Q: Which surface of the target does this nanobody cover?

A: It covers a patch of helices, strands and loops on the electron transfer flavoprotein beta subunit from Actinomycetota. The structures and binding effects discussed here are all computed, not measured.

Q: Both chains are numbered sequentially, without an antibody scheme.

The target is: MRIIVPLKAVPDLVEEIELTDDGTDIDREYLKFVLNEWDDQALEEALLIKDAGDAEVVAVALADDPDIEQALYTAIAKGADGAVKLDRSTDGDAPADTHTRAAVFAAYLKDNPADLVITGVQAPDDLDGQLPPALAAHLGAPHASVVVSVEPADGKVRVRQEFSGGRAADLEMTLPAVVGLQASRQTPRYAPVSKVRAAQQAGGLTDVAVASGDGPPALTVRRIYAPESASHAEMLTGDEDEVADKIIELLRGRGLIKE

The starting binder is: QVQLQESGGGLVQAGGSLRLSCAASGRIDSRYAMGWFRQAPGKEREFVAAVLLRSGFTYNADSVKGRFTISRDNAKNTVSLQMNSLKPEDTAVYYCAAGDSAKGPLGDYEYWGQGTQVTVSS

Predicted starting complex, target first:
């Protein structure tokens, strides 16, 4: 079976993010970009399915994502069979929104069918969770998001969804299907530096031209701003009994303890 | 038990073309890669090109990208290397190899041919 894993490069969230002067975007000049953590989970789940059976795994990404080649070489080093860069012929150079990404991946998949598409459930820079359902809609395929278990068998796939409040669902879908993965059943494997270098030296990336998508963008960012912080450390002063009393008073004021 | 037999080596002038073929005897697992390595005198063996037998993905070293094309003929159980725009530095013994790609497409190659000489004169 063929499994496709869409990858996205996202800003490294451990760095301070600055805004453009007009406040409509982040300033990318000095940002480091890394693989989206949910996509790394999706890749690991696909590789576990390959390890257990007769599957091949292809990582696919937009060529205009920042620093995406390193993520694709890393996917090869982890055991992906191939890595594909999609050239969407962009003129304007705004980053693709999730709607555009789904359309571009769907255009690739029409010419390169997969049995299963495993995506990350979301990305930290958009938090919209729309890629799995949007991609499935373009393909006319069933989908399930918030998935934590993926088990293909006999032209079908069994998945477990986990929701807030401890609720879960077990589903069965006919292949081809799209899965939005919340967590792989194990921590993503590490790629040895020597294997990443070997993948780079072997020129392992495939370039494919695809349509950039139709029409104007579905979304326009009007403003980005840092939310005002509602919390900060409060310094408590006094002797041990006074500090203890102040701590008890704070806990009572927030409803965290009873008399 | 797989045996690999190379053919198509020889002498060619710089700028010329040559086509290497590798025939596999016996059954090769579909999760294997087949490829080409080369070794010039006094140098270590280096990767040239590979194809994954299940997926059809190909890999080419940067030094030969755009000049060499690897292809597979499943019906004849052969892998070919079309070498164009040959340079004197391409002179080497070329080895066909096959290896398990389960942990990556550039995994350990366990089956090797005896090699075929390619010589590019200036």
């Amino acid at each position: 079976m063929r499994i496709i894993v869409p990858l996205k490069a996202v800003p490294d969230l451990v760095e301070e993010i600055e805004l453009t002067d007009d406040g409509t975007d982040i300033d990318r000049e000095y940002l480091k970009f890394v693989l989206n953590e949910w996509d790394d989970q999706a890749l690991e789940e696909a590789l576990l399915i390959k390890d257990a059976g007769d599957a091949e795994v292809v990582a696919v990404a937009l060529a205009d994502d920042p620093d995406i080649e390193q993520a694709l070489y890393t996917a090869i080093a982890k055991g992906a069979d191939g890595a594909v860069k999609l050239d969407r012929s962009t003129d304007g150079d705004a980053p693709a929104d999730t709607h555009t990404r789904a359309a571009v991946f769907a255009a690739y998949l029409k010419d390169n069918p997969a049995d299963l598409v495993i995506t990350g459930v979301q990305a930290p820079d958009d938090l919209d969770g729309q890629l799995p359902p949007a991609l499935a809609a373009h393909l006319g395929a069933p989908h399930a998001s918030v998935v934590v278990s993926v088990e293909p068998a006999d032209g079908k796939v069994r998945v477990r969804q986990e929701f807030s409040g401890g609720r879960a669902a077990d589903l069965e879908m006919t292949l081809p299907a799209v899965v939005g993965l919340q967590a792989s059943r194990q921590t993503p494997r590490y790629a040895p530096v020597s294997k990443v270098r070997a993948a780079q030296q072997a020129g392992g990336l495939t370039d494919v031209a695809v349509a950039s998508g139709d029409g104007p963008p579905a979304l326009t960012v009007r403003r980005i701003y840092a939310p005002e912080s509602a919390s900060h450390a409060e310094m408590l002063t006094g002797d041990e009994d006074e500090v203890a009393d102040k701590i008890i008073e704070l806990l009572r004021g927030r409803g965290l303890i009873k008399e | 038990q797989v045996q690999l037999q190379e053919s198509g080596g020889g002498l060619v002038q710089a700028g010329g073309s040559l086509r290497l073929s590798c025939a596999a005897s016996g059954r090769i697992d579909s999760r294997y890669a087949m490829g080409w390595f080369r070794q010039a005198p006094g140098k270590e063996r280096e990767f040239v090109a590979a194809v994954l037998l299940r997926s059809g993905f190909t890999y080419n070293a940067d030094s030969v990208k755009g000049r060499f094309t690897i292809s597979r003929d499943n019906a004849k159980n052969t892998v070919s290397l079309q070498m164009n725009s040959l340079k004197p530095e391409d002179t080497a013994v070329y080895y066909c190899a096959a290896g398990d790609s389960a942990k990556g497409p550039l995994g350990d190659y366990e089956y090797w041919g005896q090699g075929t000489q390619v010589t590019v004169s200036s």

Suppose someone swaps in Phe57→Trp, Tyr59→Phe and Ala102→Met. Is that an upgrade?

A: In the binder's CDR2, Phe57 rests on target Val58, Asp81 and Gly82, while Tyr59 meets Ile76, Ala202 and Gly204 and hydrogen-bonds to Asp81's backbone. CDR3's Ala102 grazes target Lys50, Asp51 and Gly79. The prediction is a large downgrade, with no reliable bound structure. Losing the tyrosine hydroxyl may contribute, but no substitution is isolated.

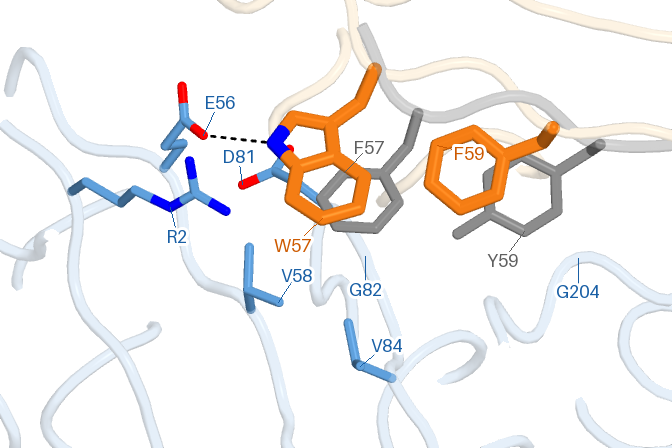
Phe57→Trp and Tyr59→Phe near target Val58 and Asp81, with old side chains gray, new ones orange and target residues blue. Each close-up shows one of several predicted models, with close polar atoms joined by dashes; the discussion ignores those that don't recur across predictions.

Q: Is complex formation favoured by Arg31→Lys with Lys103→Gly?

A: CDR1's Arg31 has no stable contact, and CDR3's Lys103 hydrogen-bonds through its backbone to target Lys195. Formation is predicted to be favoured, so this becomes the reference, the design that further substitutions build on. Lys31 remains unengaged, and Gly103 skims target Ile76, Ala77, Gly79 and Lys195. Binder Tyr59's hydrogen bond moves to target Gly203. Glycine may let the loop settle differently, though either substitution could be responsible.

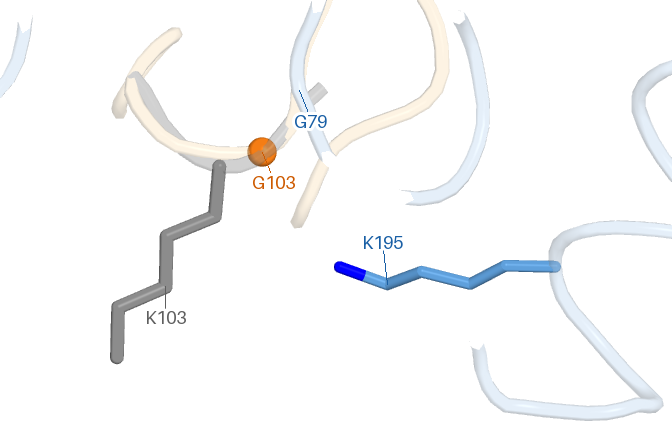
Lys103→Gly beside target Gly79 and Lys195.

Q: What's the effect of Ala102→Ser?

A: Binder Ala102's backbone now hydrogen-bonds to target Lys50. The predicted effect is negative, strongly so, and no dependable complex emerges. Perhaps the added hydroxyl sheds water without finding a partner.

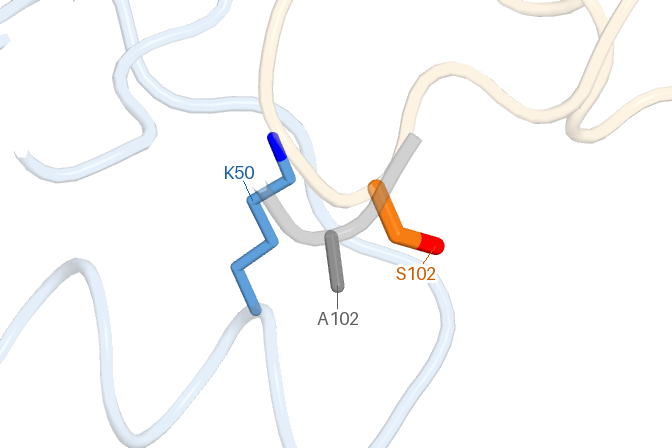
Ala102→Ser beside target Lys50.

Q: What's the verdict on Tyr59→Phe with Ala102→Val?

A: Tyr59 touches target Ile76 and Gly204 and bonds to Gly203's backbone, while Ala102 holds target Lys50. The computed verdict is much weaker binding, with uncertain placement. The missing hydroxyl or valine's branching could be responsible.

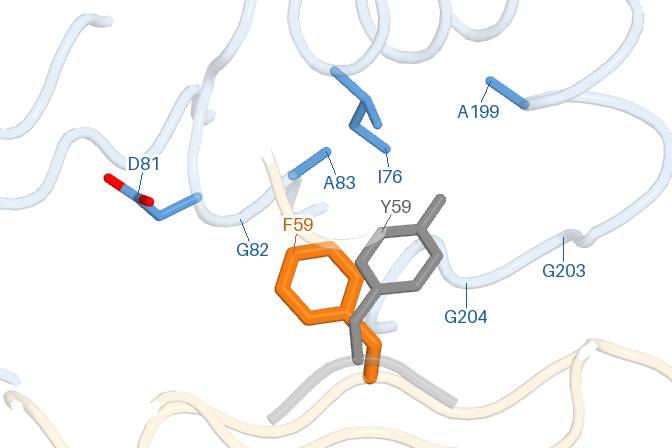
Tyr59→Phe near target Ile76, Gly203 and Gly204.

Q: How does a variant with Phe57→Glu, Tyr59→Ser and Gly103→Phe compare with the reference?

A: Phe57 lies against target Arg2, Val58 and Gly82, Tyr59 against Ile76 and Gly204, and Gly103 lightly against the Ile76 region. It probably underperforms by far, and its modelled position is unresolved. Removing both CDR2 rings plausibly strips away nonpolar packing.

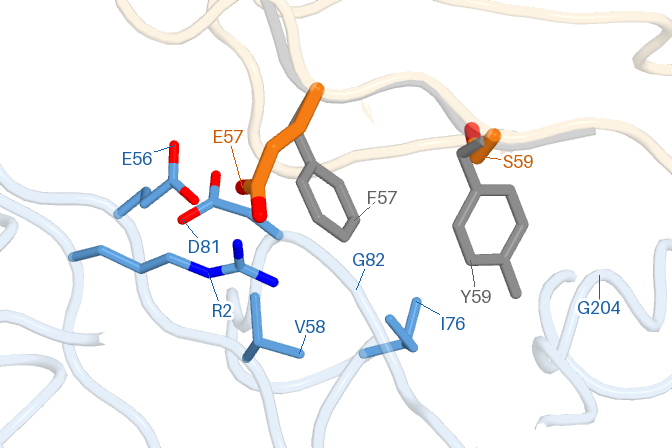
Phe57→Glu and Tyr59→Ser overlaid near target Val58, Ile76 and Asp81.

Q: Would Ser101→Trp with Ala102→Tyr be an upgrade?

A: Both original CDR3 residues hydrogen-bond to target Lys50 through their backbones. A steep downgrade is predicted, without a convincing complex. Two large rings may keep the loop from approaching that lysine.

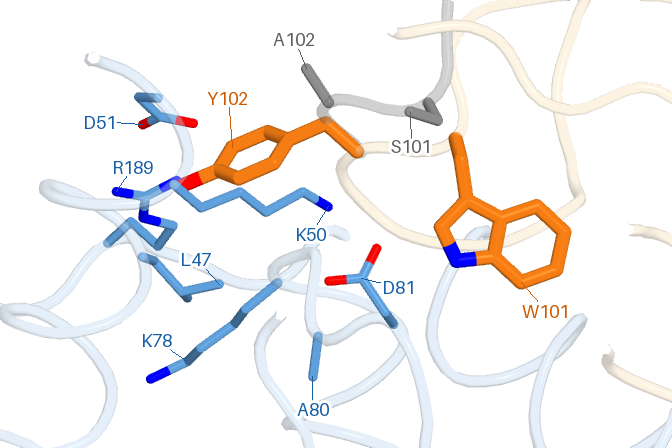
Ser101→Trp and Ala102→Tyr overlaid near target Lys50, Asp51 and Lys78.

Q: Does Ser101→Gly alone favour complex formation?

A: Ser101's contact is that backbone bond to target Lys50. Formation is heavily disfavoured in the prediction, with no settled arrangement. Glycine could make the same bond, so the contacts don't explain this, though added loop flexibility might.

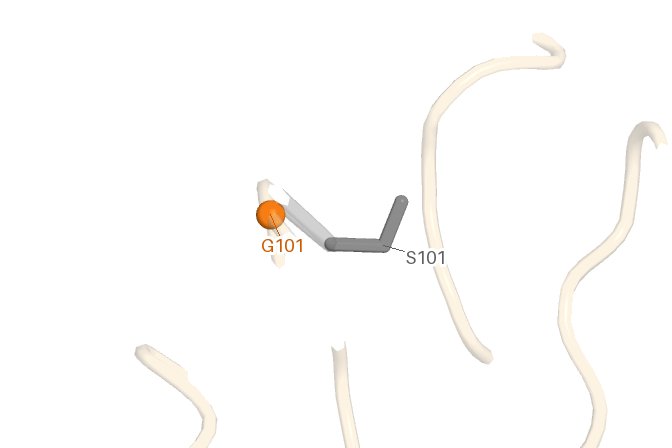
Ser101→Gly overlaid, with no target residue close enough to draw.

Q: What's the effect of Ala102→Val with Pro105→Arg?

A: Ala102 bonds to target Lys50, and CDR3's Pro105 sits against target Ile76 and Asp81. The computed effect is sharply negative, leaving no trustworthy contacts. Either larger side chain could disturb the loop's fit.

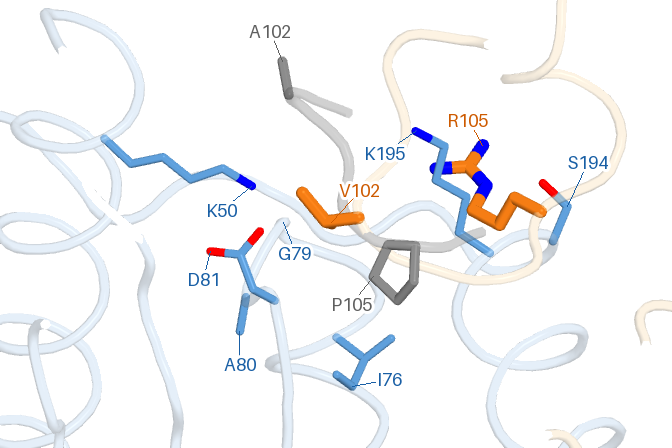
Ala102→Val and Pro105→Arg overlaid near target Lys50, Ile76 and Asp81.

Q: And the verdict on Pro105→Val alone?

A: This replaces the same ring over target Ile76 and Asp81. Much weaker binding is predicted, with no clear docking. Valine is also compact and nonpolar, which suggests that proline's shape or backbone restraint matters.

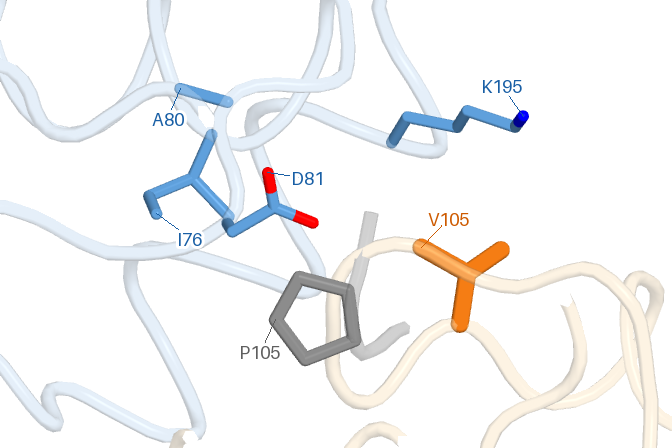
Pro105→Val overlaid near target Ile76 and Asp81.

Q: How do Leu52→Pro, Ser101→Tyr and Leu106→Asn compare with the reference?

A: CDR2's Leu52 contacts target Asp81, Ser101 bonds to target Lys50, and CDR3's Leu106 touches target Ala199. The variant is expected to fall far short and cannot be placed reliably. Proline might distort CDR2, tyrosine might crowd CDR3, and asparagine may suit the alanine-rich helix poorly.

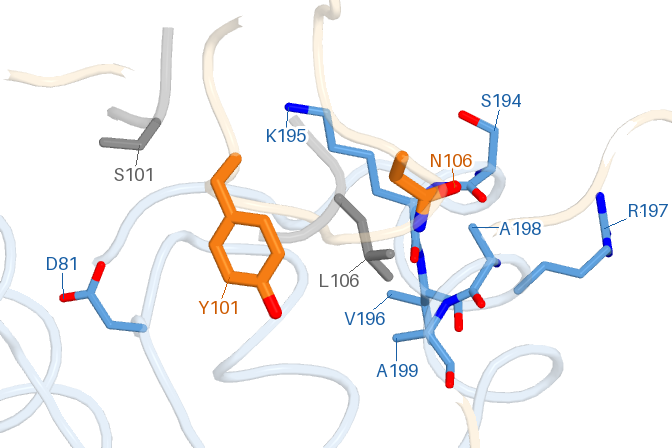
Leu106→Asn and Ser101→Tyr overlaid near target Asp81, Lys195 and Ala199.

Q: Suppose someone swaps in Leu52→Ser, Ser55→Tyr and Tyr59→Asn. An upgrade?

A: Within CDR2, Leu52 meets target Asp81, Ser55 hydrogen-bonds to target Glu56, and Tyr59 spans target Ile76 and Gly204. This is a large predicted downgrade, lacking a credible bound structure. Losing Tyr59's ring is one possible cause among the three.

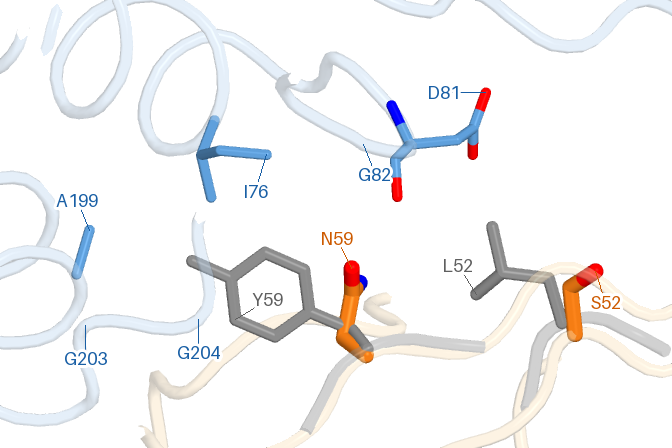
Tyr59→Asn and Leu52→Ser overlaid near target Ile76, Asp81 and Gly204.

Q: Is complex formation favoured by Lys31→Arg, Leu52→Thr and Leu53→Trp?

A: Of these binder residues, only Leu52 has a steady partner, target Asp81. Formation is predicted to be favoured, making this the reference. Arg31 lies against target Asp54, Thr52 brushes Glu56 and Asp81, and Trp53 makes no lasting contact. Binder Ser30 gains a hydrogen bond to target Asp54, and binder Arg54 one to Met1's backbone, while Tyr59 loses its bond to target Gly203. Engaging CDR1 may explain the gain, but no single substitution earns the credit.

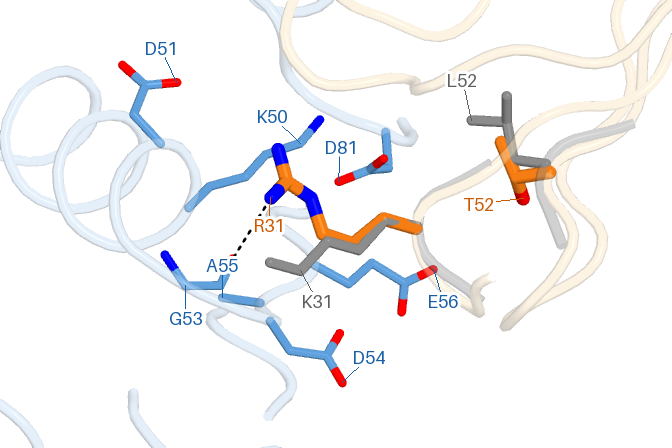
Lys31→Arg and Leu52→Thr overlaid near target Asp54, Glu56 and Asp81.

Q: What's the effect of Ser55→Thr with Gly103→Leu?

A: Ser55 hydrogen-bonds to target Arg2 and Glu56, and Gly103's backbone to target Lys195. The modelled effect is very negative, with no dependable placement. Added bulk could disrupt either site, although position 103 accommodates lysine in the starting design.

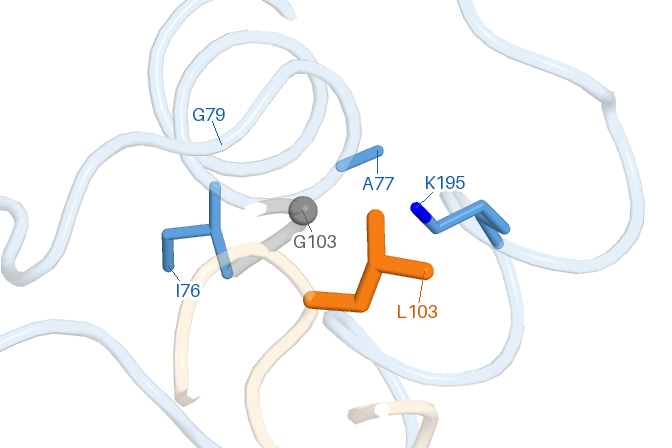
Gly103→Leu overlaid near target Ile76, Gly79 and Lys195.

Q: What's the verdict on Phe57→His?

A: Phe57 covers target Val58, Gly82 and Val84. Predicted binding is far weaker. His57 still reaches target Val58 and Gly82, but touches Asp81 instead of Val84, and binder Ser55 loses its bond to target Arg2. A smaller, more polar ring probably suits this valine patch poorly.

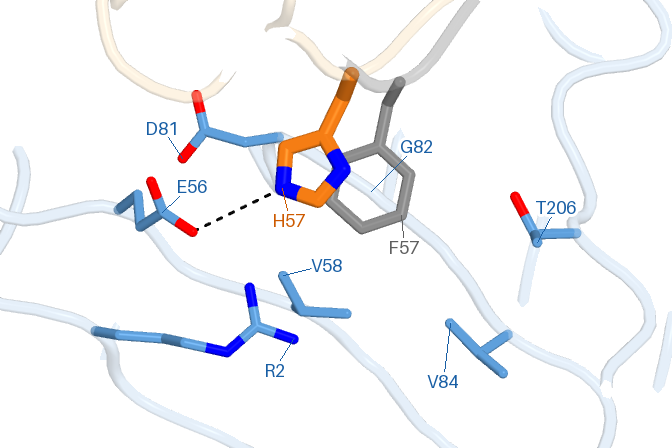
Phe57→His near target Val58, Asp81, Gly82 and Val84.

Q: How does Arg31→Lys alone compare with the reference?

A: Arg31 leans on target Asp54. The variant is predicted to outperform the reference, and replaces it. Lys31 hydrogen-bonds to the backbones of target Lys50 and Gly53, while its own backbone bonds to Asp54. Its amine plausibly suits the carbonyls at this helix end. Binder Arg54 also switches its salt bridge from target Asp54 to Asp115.

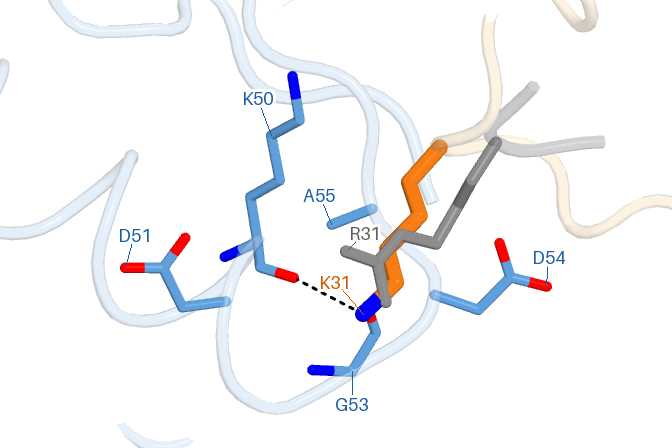
Arg31→Lys near target Lys50, Gly53 and Asp54.

Q: Would Arg54→Thr with Ser55→Gly be an upgrade?

A: Binder Arg54 touches target Met1 and Glu56 and pairs with Asp115, while Ser55 bonds to Glu56. The prediction is more of a wash, so the reference stays. Thr54 hydrogen-bonds to target Glu56, Gly55 is unengaged, and binder Ser30 loses its bonds to Asp54. New packing may compensate, with binder Trp53 on target Asp54 and Ala55, and framework Phe47 on target Ala202.

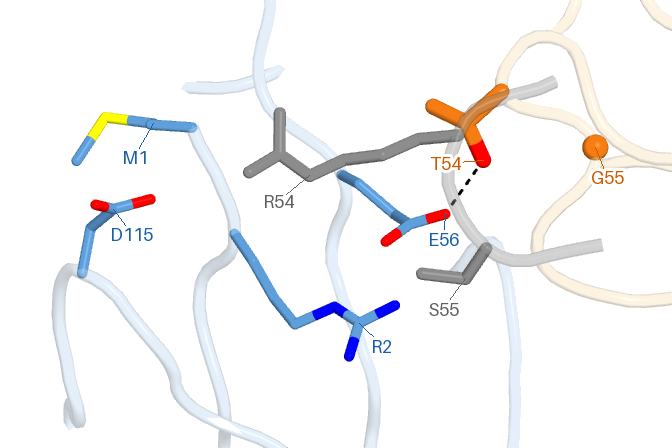
Arg54→Thr and Ser55→Gly near target Met1, Glu56 and Asp115.

Q: Which design comes out best overall?

A: The one carrying Arg31→Lys, Leu52→Thr, Leu53→Trp and Lys103→Gly. It has a confidently modelled interface and is predicted to bind far better than the start.

Its sequence is: QVQLQESGGGLVQAGGSLRLSCAASGRIDSKYAMGWFRQAPGKEREFVAAVTWRSGFTYNADSVKGRFTISRDNAKNTVSLQMNSLKPEDTAVYYCAAGDSAGGPLGDYEYWGQGTQVTVSS

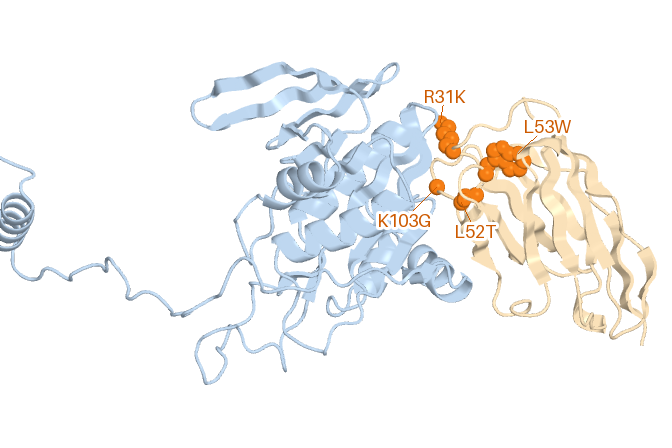
The whole final complex, with the target pale blue, the binder pale orange and side chains that differ from the start as orange spheres.

Q: What does this target want from a binder?

A: The predictions favour lysine at binder position 31 for the backbone around target Lys50 and Gly53, with binder Arg27 and Ser30 engaging Asp54. They favour a nonpolar phenylalanine at 57 over the target's valines, and Ser101, Ala102 and Pro105 in CDR3, where even modest single substitutions fare badly.

Binder Tyr59 and Leu106 cover target Ile76 and the region around Ala202, and are probably worth keeping, though they change only in combinations. The evidence for Thr52, Trp53 and Gly103 is likewise shared. Positions 54 and 55 allow some variation, with a hydroxyl reaching target Glu56 in both tolerated pairs. The predictions argue against polar replacements for Phe57 and against added bulk at positions 101 to 103.